A tryptophan on one of the target's helices was the landmark of this site, which also took in a strand bearing two cysteines and a histidine. The target was a HicB family antitoxin from a Verrucomicrobiota toxin-antitoxin system, and the binder was a 71-residue minibinder.

Target sequence: MKPTRKQIREHARSYLKVVEWSTADGAFVGSAPPIIGQCCHGETEAQVLRQLTRIVEEWVESFLREGRPLPESTAGKSYSGKFLVRVSPEVHRKAALQAMARGESLNQFVAEAITRA

Starting binder: MTLEEAVREARKKGKLPEKIIADMIVYMVKPKDGGYEVWIYSKFGKEKIYAKSKDEALDIMLEKHEEIRAQ

Backbone model:
Amino acid sequence: MKPTRKQIREHARSYLKVVEWSTADGAFVGSAPPIIGQCCHGETEAQVLRQLTRIVEEWVESFLREGRPLPESTAGKSYSGKFLVRVSPEVHRKAALQAMARGESLNQFVAEAITRA
Amino acid sequence: MTLEEAVREARKKGKLPEKIIADMIVYMVKPKDGGYEVWIYSKFGKEKIYAKSKDEALDIMLEKHEEIRAQ
Repeated sequence: MKPTRKQIREHARSYLKVVEWSTADGAFVGSAPPIIGQCCHGETEAQVLRQLTRIVEEWVESFLREGRPLPESTAGKSYSGKFLVRVSPEVHRKAALQAMARGESLNQFVAEAITRA
Repeated sequence: MTLEEAVREARKKGKLPEKIIADMIVYMVKPKDGGYEVWIYSKFGKEKIYAKSKDEALDIMLEKHEEIRAQ
């Protein structure tokens, strides 16, 4: 089935587009997770954003043509502040002991650790 | 357009395109040290391979395309 241009654009705009300087590559690099990882580069942010916009549209088109479910959208997504993390027993113990040593709940300790990351 | 069609056209014209997209793989080319650096973006990440000529760059794309799709 052939998707319309309108369908492609509407889906594509729902992904946050990331343009960032890569010191290792000496260039700006573009990505739009989760639909695509790093996929383009350029000398300016504007050049990369233009390329990235087109590439995301091509990926959306490919997903739709193949009947594959699109990855979860990222633009305008709300976050509850609640999530489940699975860790090793050793990591769990370390976090719990460090929280106790600081007079904090495990939640407080983990939240501070994520913020400092 | 398939990568093979894009390569065939590039050889016919004698011009190396700056970018080719095929089968959800992105190939970009950057001049470097008198030749070209081929940047390959796929589901396996980013790879850079040096080519000393336009024809070598195109050969690299064809070889990597086959390799990536076989995995």

Every structure here was modelled, and every effect on binding was predicted from those models rather than measured.

## Design 1

Binding-wise, the K19A/Y41F/K46R variant was predicted to be impaired relative to the start. Binder Arg46 preserved the lysine's links to target Asp25 and Gln38, and position 19 still only grazed the target. Binder Phe41 stayed against target residues 38 to 40 but, lacking a hydroxyl, lost the hydrogen bond to target His41, a plausible cause of the drop.

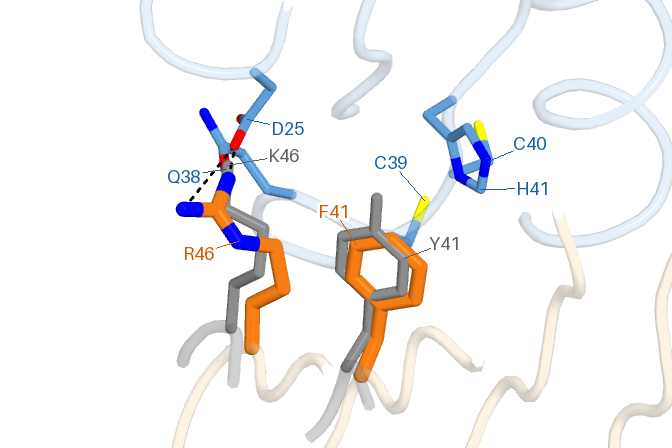
Y41F and K46R are shown by target Asp25, Gln38 and His41, with old side chains gray, new ones orange and target residues blue. These views use one predicted model apiece and draw its polar contacts as dashes; the text counts only contacts that most of the models share.

## Design 2

The binder with K19R/I21L/K48G was predicted to fall far short of the running best, and could not be placed reliably on the target. Binder Ile21 had rested on target Trp59, and binder Lys48 had paired with target Asp25. Glycine cannot make that salt bridge and may also have loosened its strand.

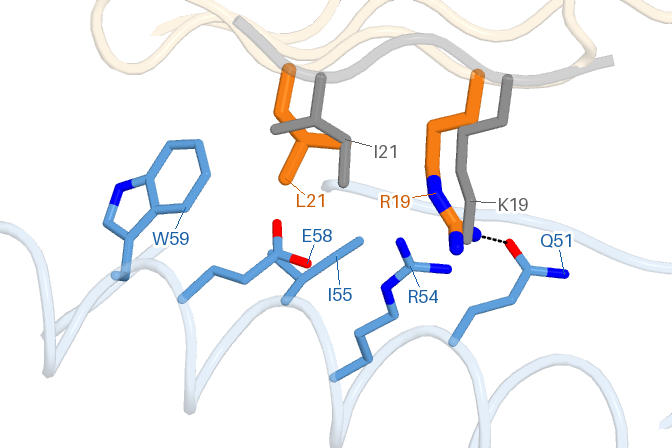
I21L and K19R appear beside target Gln51, Arg54, Ile55 and Trp59.

## Design 3

The computed outcome of Y41R/K46A/K48Q was a large loss of binding, with no dependable pose. The replacements removed the binder's aromatic ring from the target strand, along with both lysines that had paired with target Asp25. Packing and charge pairing probably suffered together.

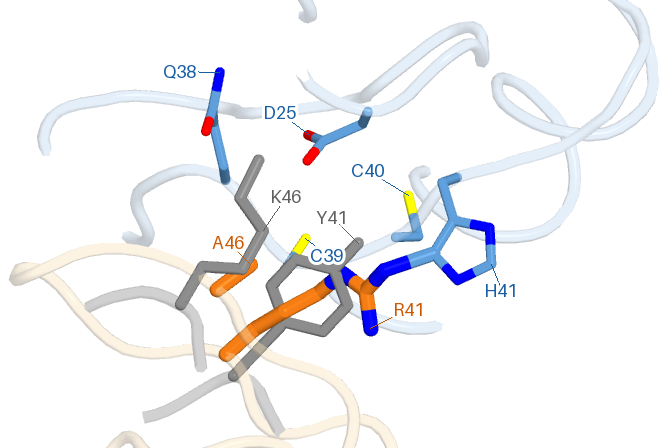
Y41R and K46A are drawn with target Asp25 and residues Gln38 through His41.

## Design 4

The K19M/M24F variant's affinity was estimated to be higher than that of the running best, so both replacements were carried forward. Binder Lys19 had only brushed target Gln51, whereas Met19 lay against target Gln51, Arg54 and Ile55. In a binder loop, Phe24 kept the methionine's contacts with target Trp59 and Phe63 and added Ser62.

Binder Ile21 and Val26 also reached target Ile55, although binder Lys46 lost its hydrogen bond to target Gln38. Broader nonpolar coverage of the helix probably explained the gain, but neither replacement was tested alone.

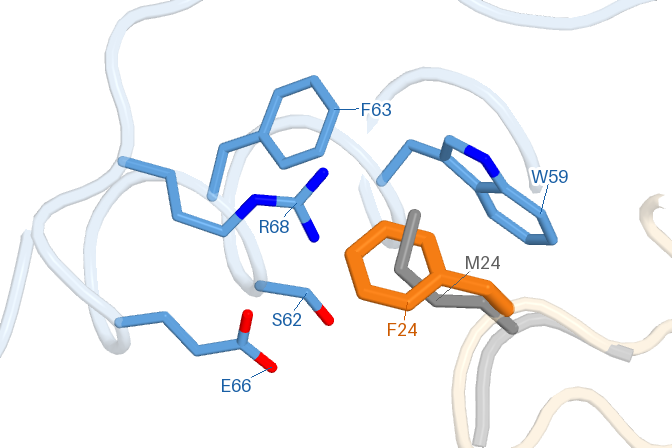
M24F is shown among target Trp59, Ser62 and Phe63.

## Design 5

In predicted binding, the F24Y/M28H/Y41Q variant was severely impaired. No trustworthy arrangement emerged. Binder Met28 had touched target Cys40, His41 and Gln51, while binder Phe24 and Tyr41 had covered the helix and strand. Making all three more polar may have raised the cost of burying them.

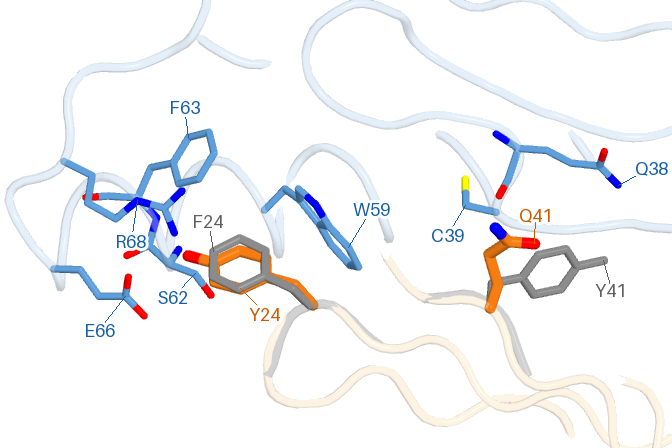
F24Y and Y41Q, laid onto the earlier design's pose, appear with target Gln38, Cys39, Trp59 and Phe63.

## Design 6

The binder with I21R/M28R/W39Y was expected to underperform the running best by a wide margin, and its placement was uncertain. Binder Ile21 had nestled among target Arg54, Ile55, Glu58 and Trp59, and binder Trp39 had met target Asp25 and His41. Arginines at packing positions 21 and 28 were probably hard to bury, though the smaller ring at 39 could also have contributed.

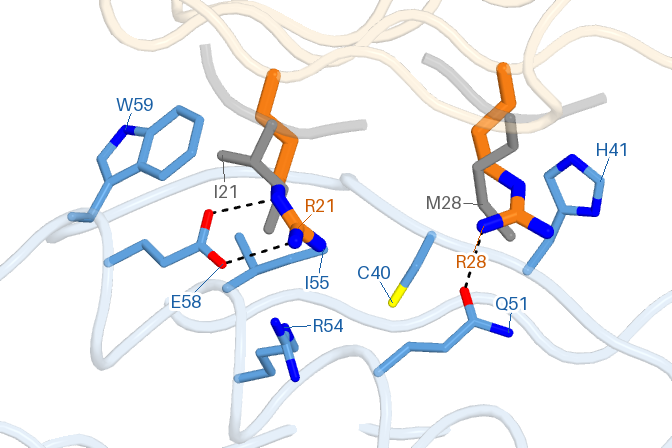
I21R and M28R are pictured with target Cys40, His41, Arg54, Ile55 and Trp59.

## Design 7

The predicted outcome of E18M/K46N was a loss of binding. Binder Glu18 had hydrogen-bonded to target Gln47, but methionine found no lasting contact. Binder Asn46, shorter than lysine and uncharged, gave up the salt bridge to target Asp25 and only skimmed Gln38. Either lost link could have mattered.

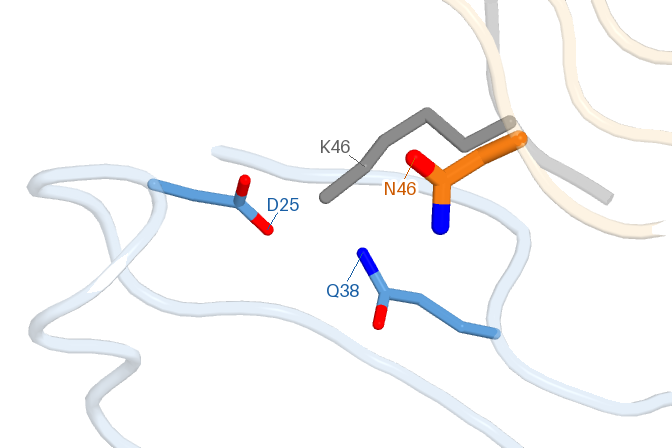
K46N is shown near target Asp25 and Gln38.

## Design 8

The E4K/E18K/K43E variant's estimated affinity exceeded that of the running best, and all three replacements were kept. None of the new side chains touched the target steadily, so contacts did not explain the gain. Binder position 18 again lost its hydrogen bond to target Gln47, hinting that K46N had been the costlier replacement in the previous design.

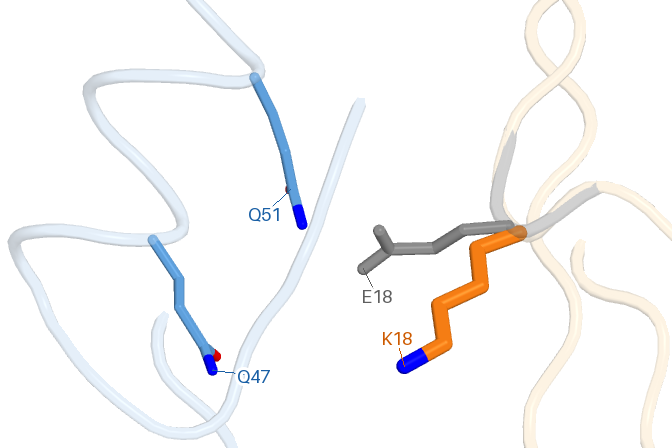
E18K appears with target Gln47 and Gln51.

## Design 9

Binding-wise, M19D/M28N/Y41M was modelled as greatly impaired. Binder Asp19 traded the methionine's helix packing for a salt bridge to target Arg54. Binder Asn28 retained only target His41, and binder Met41 shifted toward target Ile36 and Gly37, without the tyrosine's hydrogen bond. The salt bridge, even with new contacts from binder Phe24 and Lys30, apparently could not repay those losses.

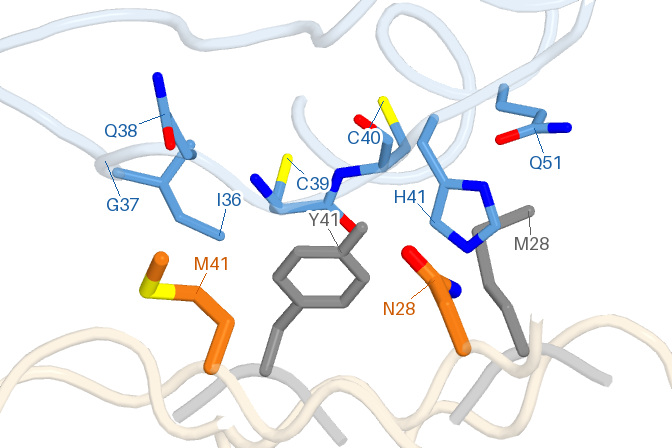
Y41M and M28N are drawn with target Ile36 through His41 and Gln51.

## Design 10

The binder with E9R/Y36F was predicted to roughly match the running best, and was not adopted. Binder positions 9, in the first helix, and 36, in the third strand, made no steady target contact before or after, consistent with the neutral result.

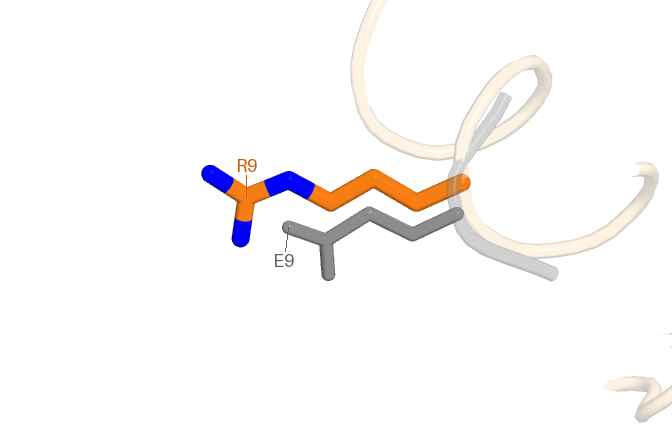
E9R is shown with no target residue near enough to draw.

## Design 11

The modelled outcome of V26I/M28Q/K48H was a loss of binding. Binder Gln28 formed hydrogen bonds to target His41 and Gln51, and binder Ile26 added target Cys39. However, binder His48 replaced the salt bridge to target Asp25 with a hydrogen bond, and binder Met19 and Ile21 lost part of their helix packing. New hydrogen bonds must pay for displaced water, and these perhaps returned less than was lost.

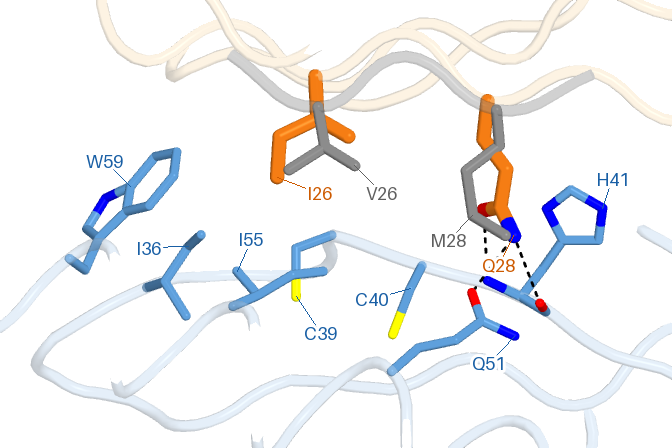
M28Q and V26I appear beside target Cys39, His41, Gln51, Ile55 and Trp59.

## Design 12

The V26I/W39Q/K48H variant's affinity was estimated to be far below that of the running best, and no reliable pose was found. It shared two replacements with the previous design, so suspicion fell on removing the binder's broad Trp39 ring from target His41 and Asp25. The two designs also differed at position 28, which left this unproven.

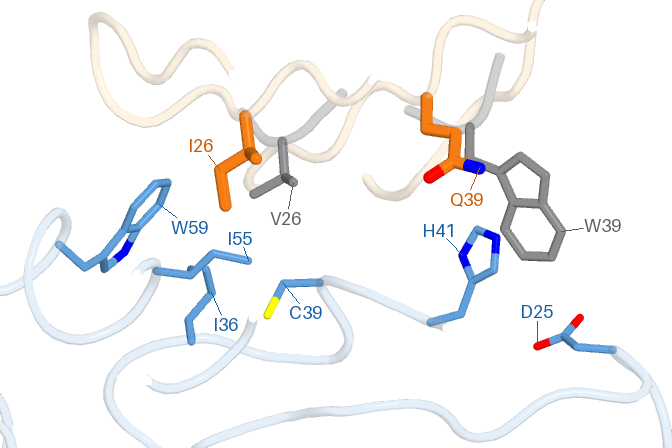
V26I and W39Q are pictured with target Asp25, His41, Ile55 and Trp59.

## Design 13

In computed binding, the E9R/Y27F/E37L variant was improved, and it became the running best. None of these binder positions contacted the target steadily, before or after. Binder Tyr41 gained packing against target His41, while binder Met28 lost target Gln51, and binder Trp39 and Lys48 both lost target Asp25.

These shifts offered no clear explanation. Since E9R had appeared in a neutral design, the two strand replacements may have helped indirectly, perhaps by steadying the binder's sheet.

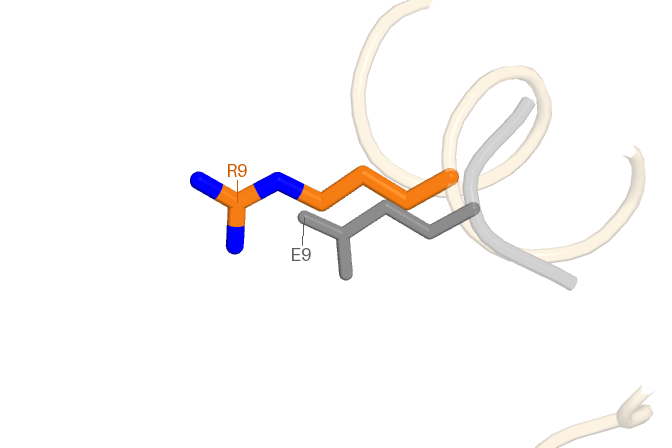
E9R is drawn without target residues, as none lay close enough.

## Design 14

The binder with F24G/W39Y/Y41F was predicted to underperform the running best badly. The binder's new rings at 39 and 41 kept their packing partners, but the hydrogen bond to target His41 vanished. Binder Gly24 had no side chain to offer target Trp59, Ser62 and Phe63, and binder Met19 lost target Ile55. The holds on helix and strand were probably both weakened.

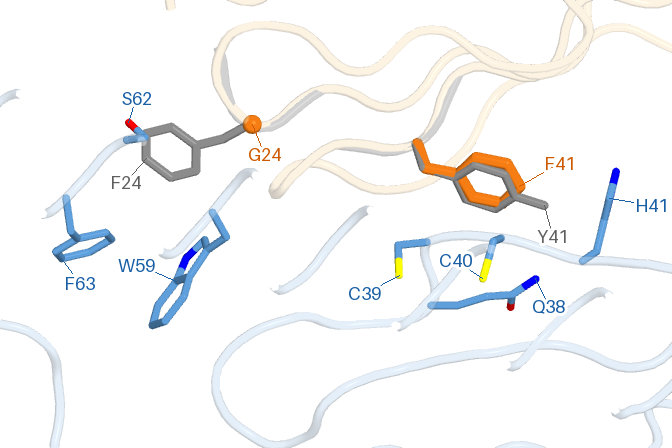
Y41F and F24G are shown with target Gln38 through His41, Trp59, Ser62 and Phe63.

## Design 15

The expected outcome of I21F/F24W/V26S was a large loss of binding. Binder Trp24 reached further, adding target Glu66 and Arg68. Binder Phe21 gained target Trp59 but left Arg54 and Glu58, binder Ser26 exchanged target Ile55 for Cys39, and binder Met19 lost target Arg54. Two bulkier residues and a small polar one seemingly fitted the helix less well, despite the added reach.

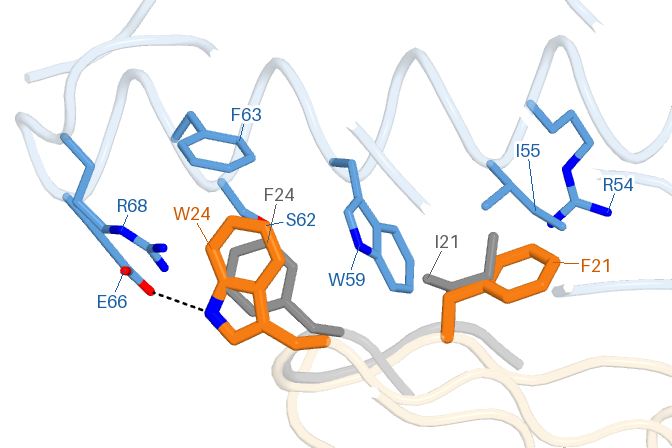
F24W and I21F appear among target Arg54, Ile55, Trp59, Phe63, Glu66 and Arg68.

## Design 16

The I21R/F24I/Y41Q variant's affinity was estimated to be much lower than that of the running best, with no convincing placement. It put a charge at binder position 21, facing the target helix near Arg54 and Ile55, and removed the aromatic rings at binder positions 24 and 41. Any of these could have disrupted packing.

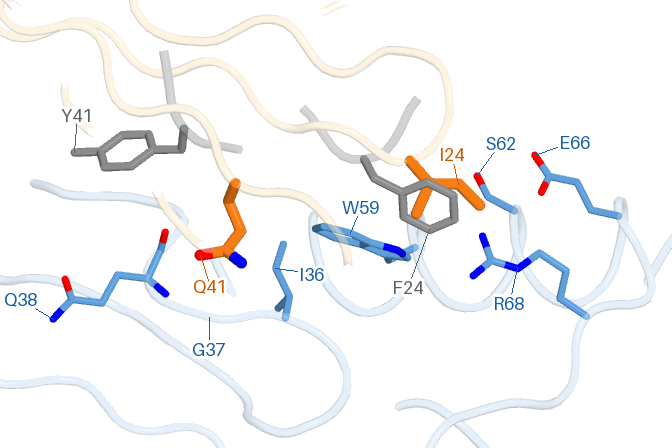
F24I and Y41Q are drawn near target Ile36, Gln38, Trp59 and Ser62.

## What the predictions favored

Design 13 was the best overall, carrying E4K/E9R/E18K/K19M/M24F/Y27F/E37L/K43E. It was predicted to bind far better than the start, through a confidently modelled interface.

Final binder: MTLKEAVRRARKKGKLPKMIIADFIVFMVKPKDGGYLVWIYSEFGKEKIYAKSKDEALDIMLEKHEEIRAQ

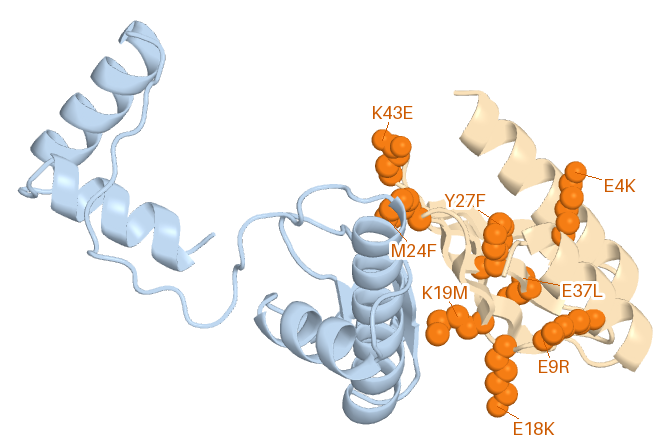
The whole final complex is shown with the target pale blue, the binder pale orange and side chains that differ from the start as orange spheres.

Along the target helix, the predictions favored nonpolar binder side chains of moderate size: Met19, Ile21 and Val26 around target Ile55, with an aromatic Phe24 against target Trp59 and Phe63. At the target strand, they favored binder Met28, Trp39 and Tyr41 gathered around target His41, the tyrosine supplying both a ring and a hydrogen bond. A positive charge at binder position 46 appeared to suit target Asp25, whereas the salt bridge from binder Lys48 was absent from the best design. Positions outside the interface were also worth varying.

The predictions disfavored designs that made the packing positions charged or more polar, stripped their aromatic rings, or combined extra bulk at binder positions 21 and 24 with a serine at 26. These lessons came from grouped replacements, but the pattern recurred: new polar contacts did not make up for lost packing.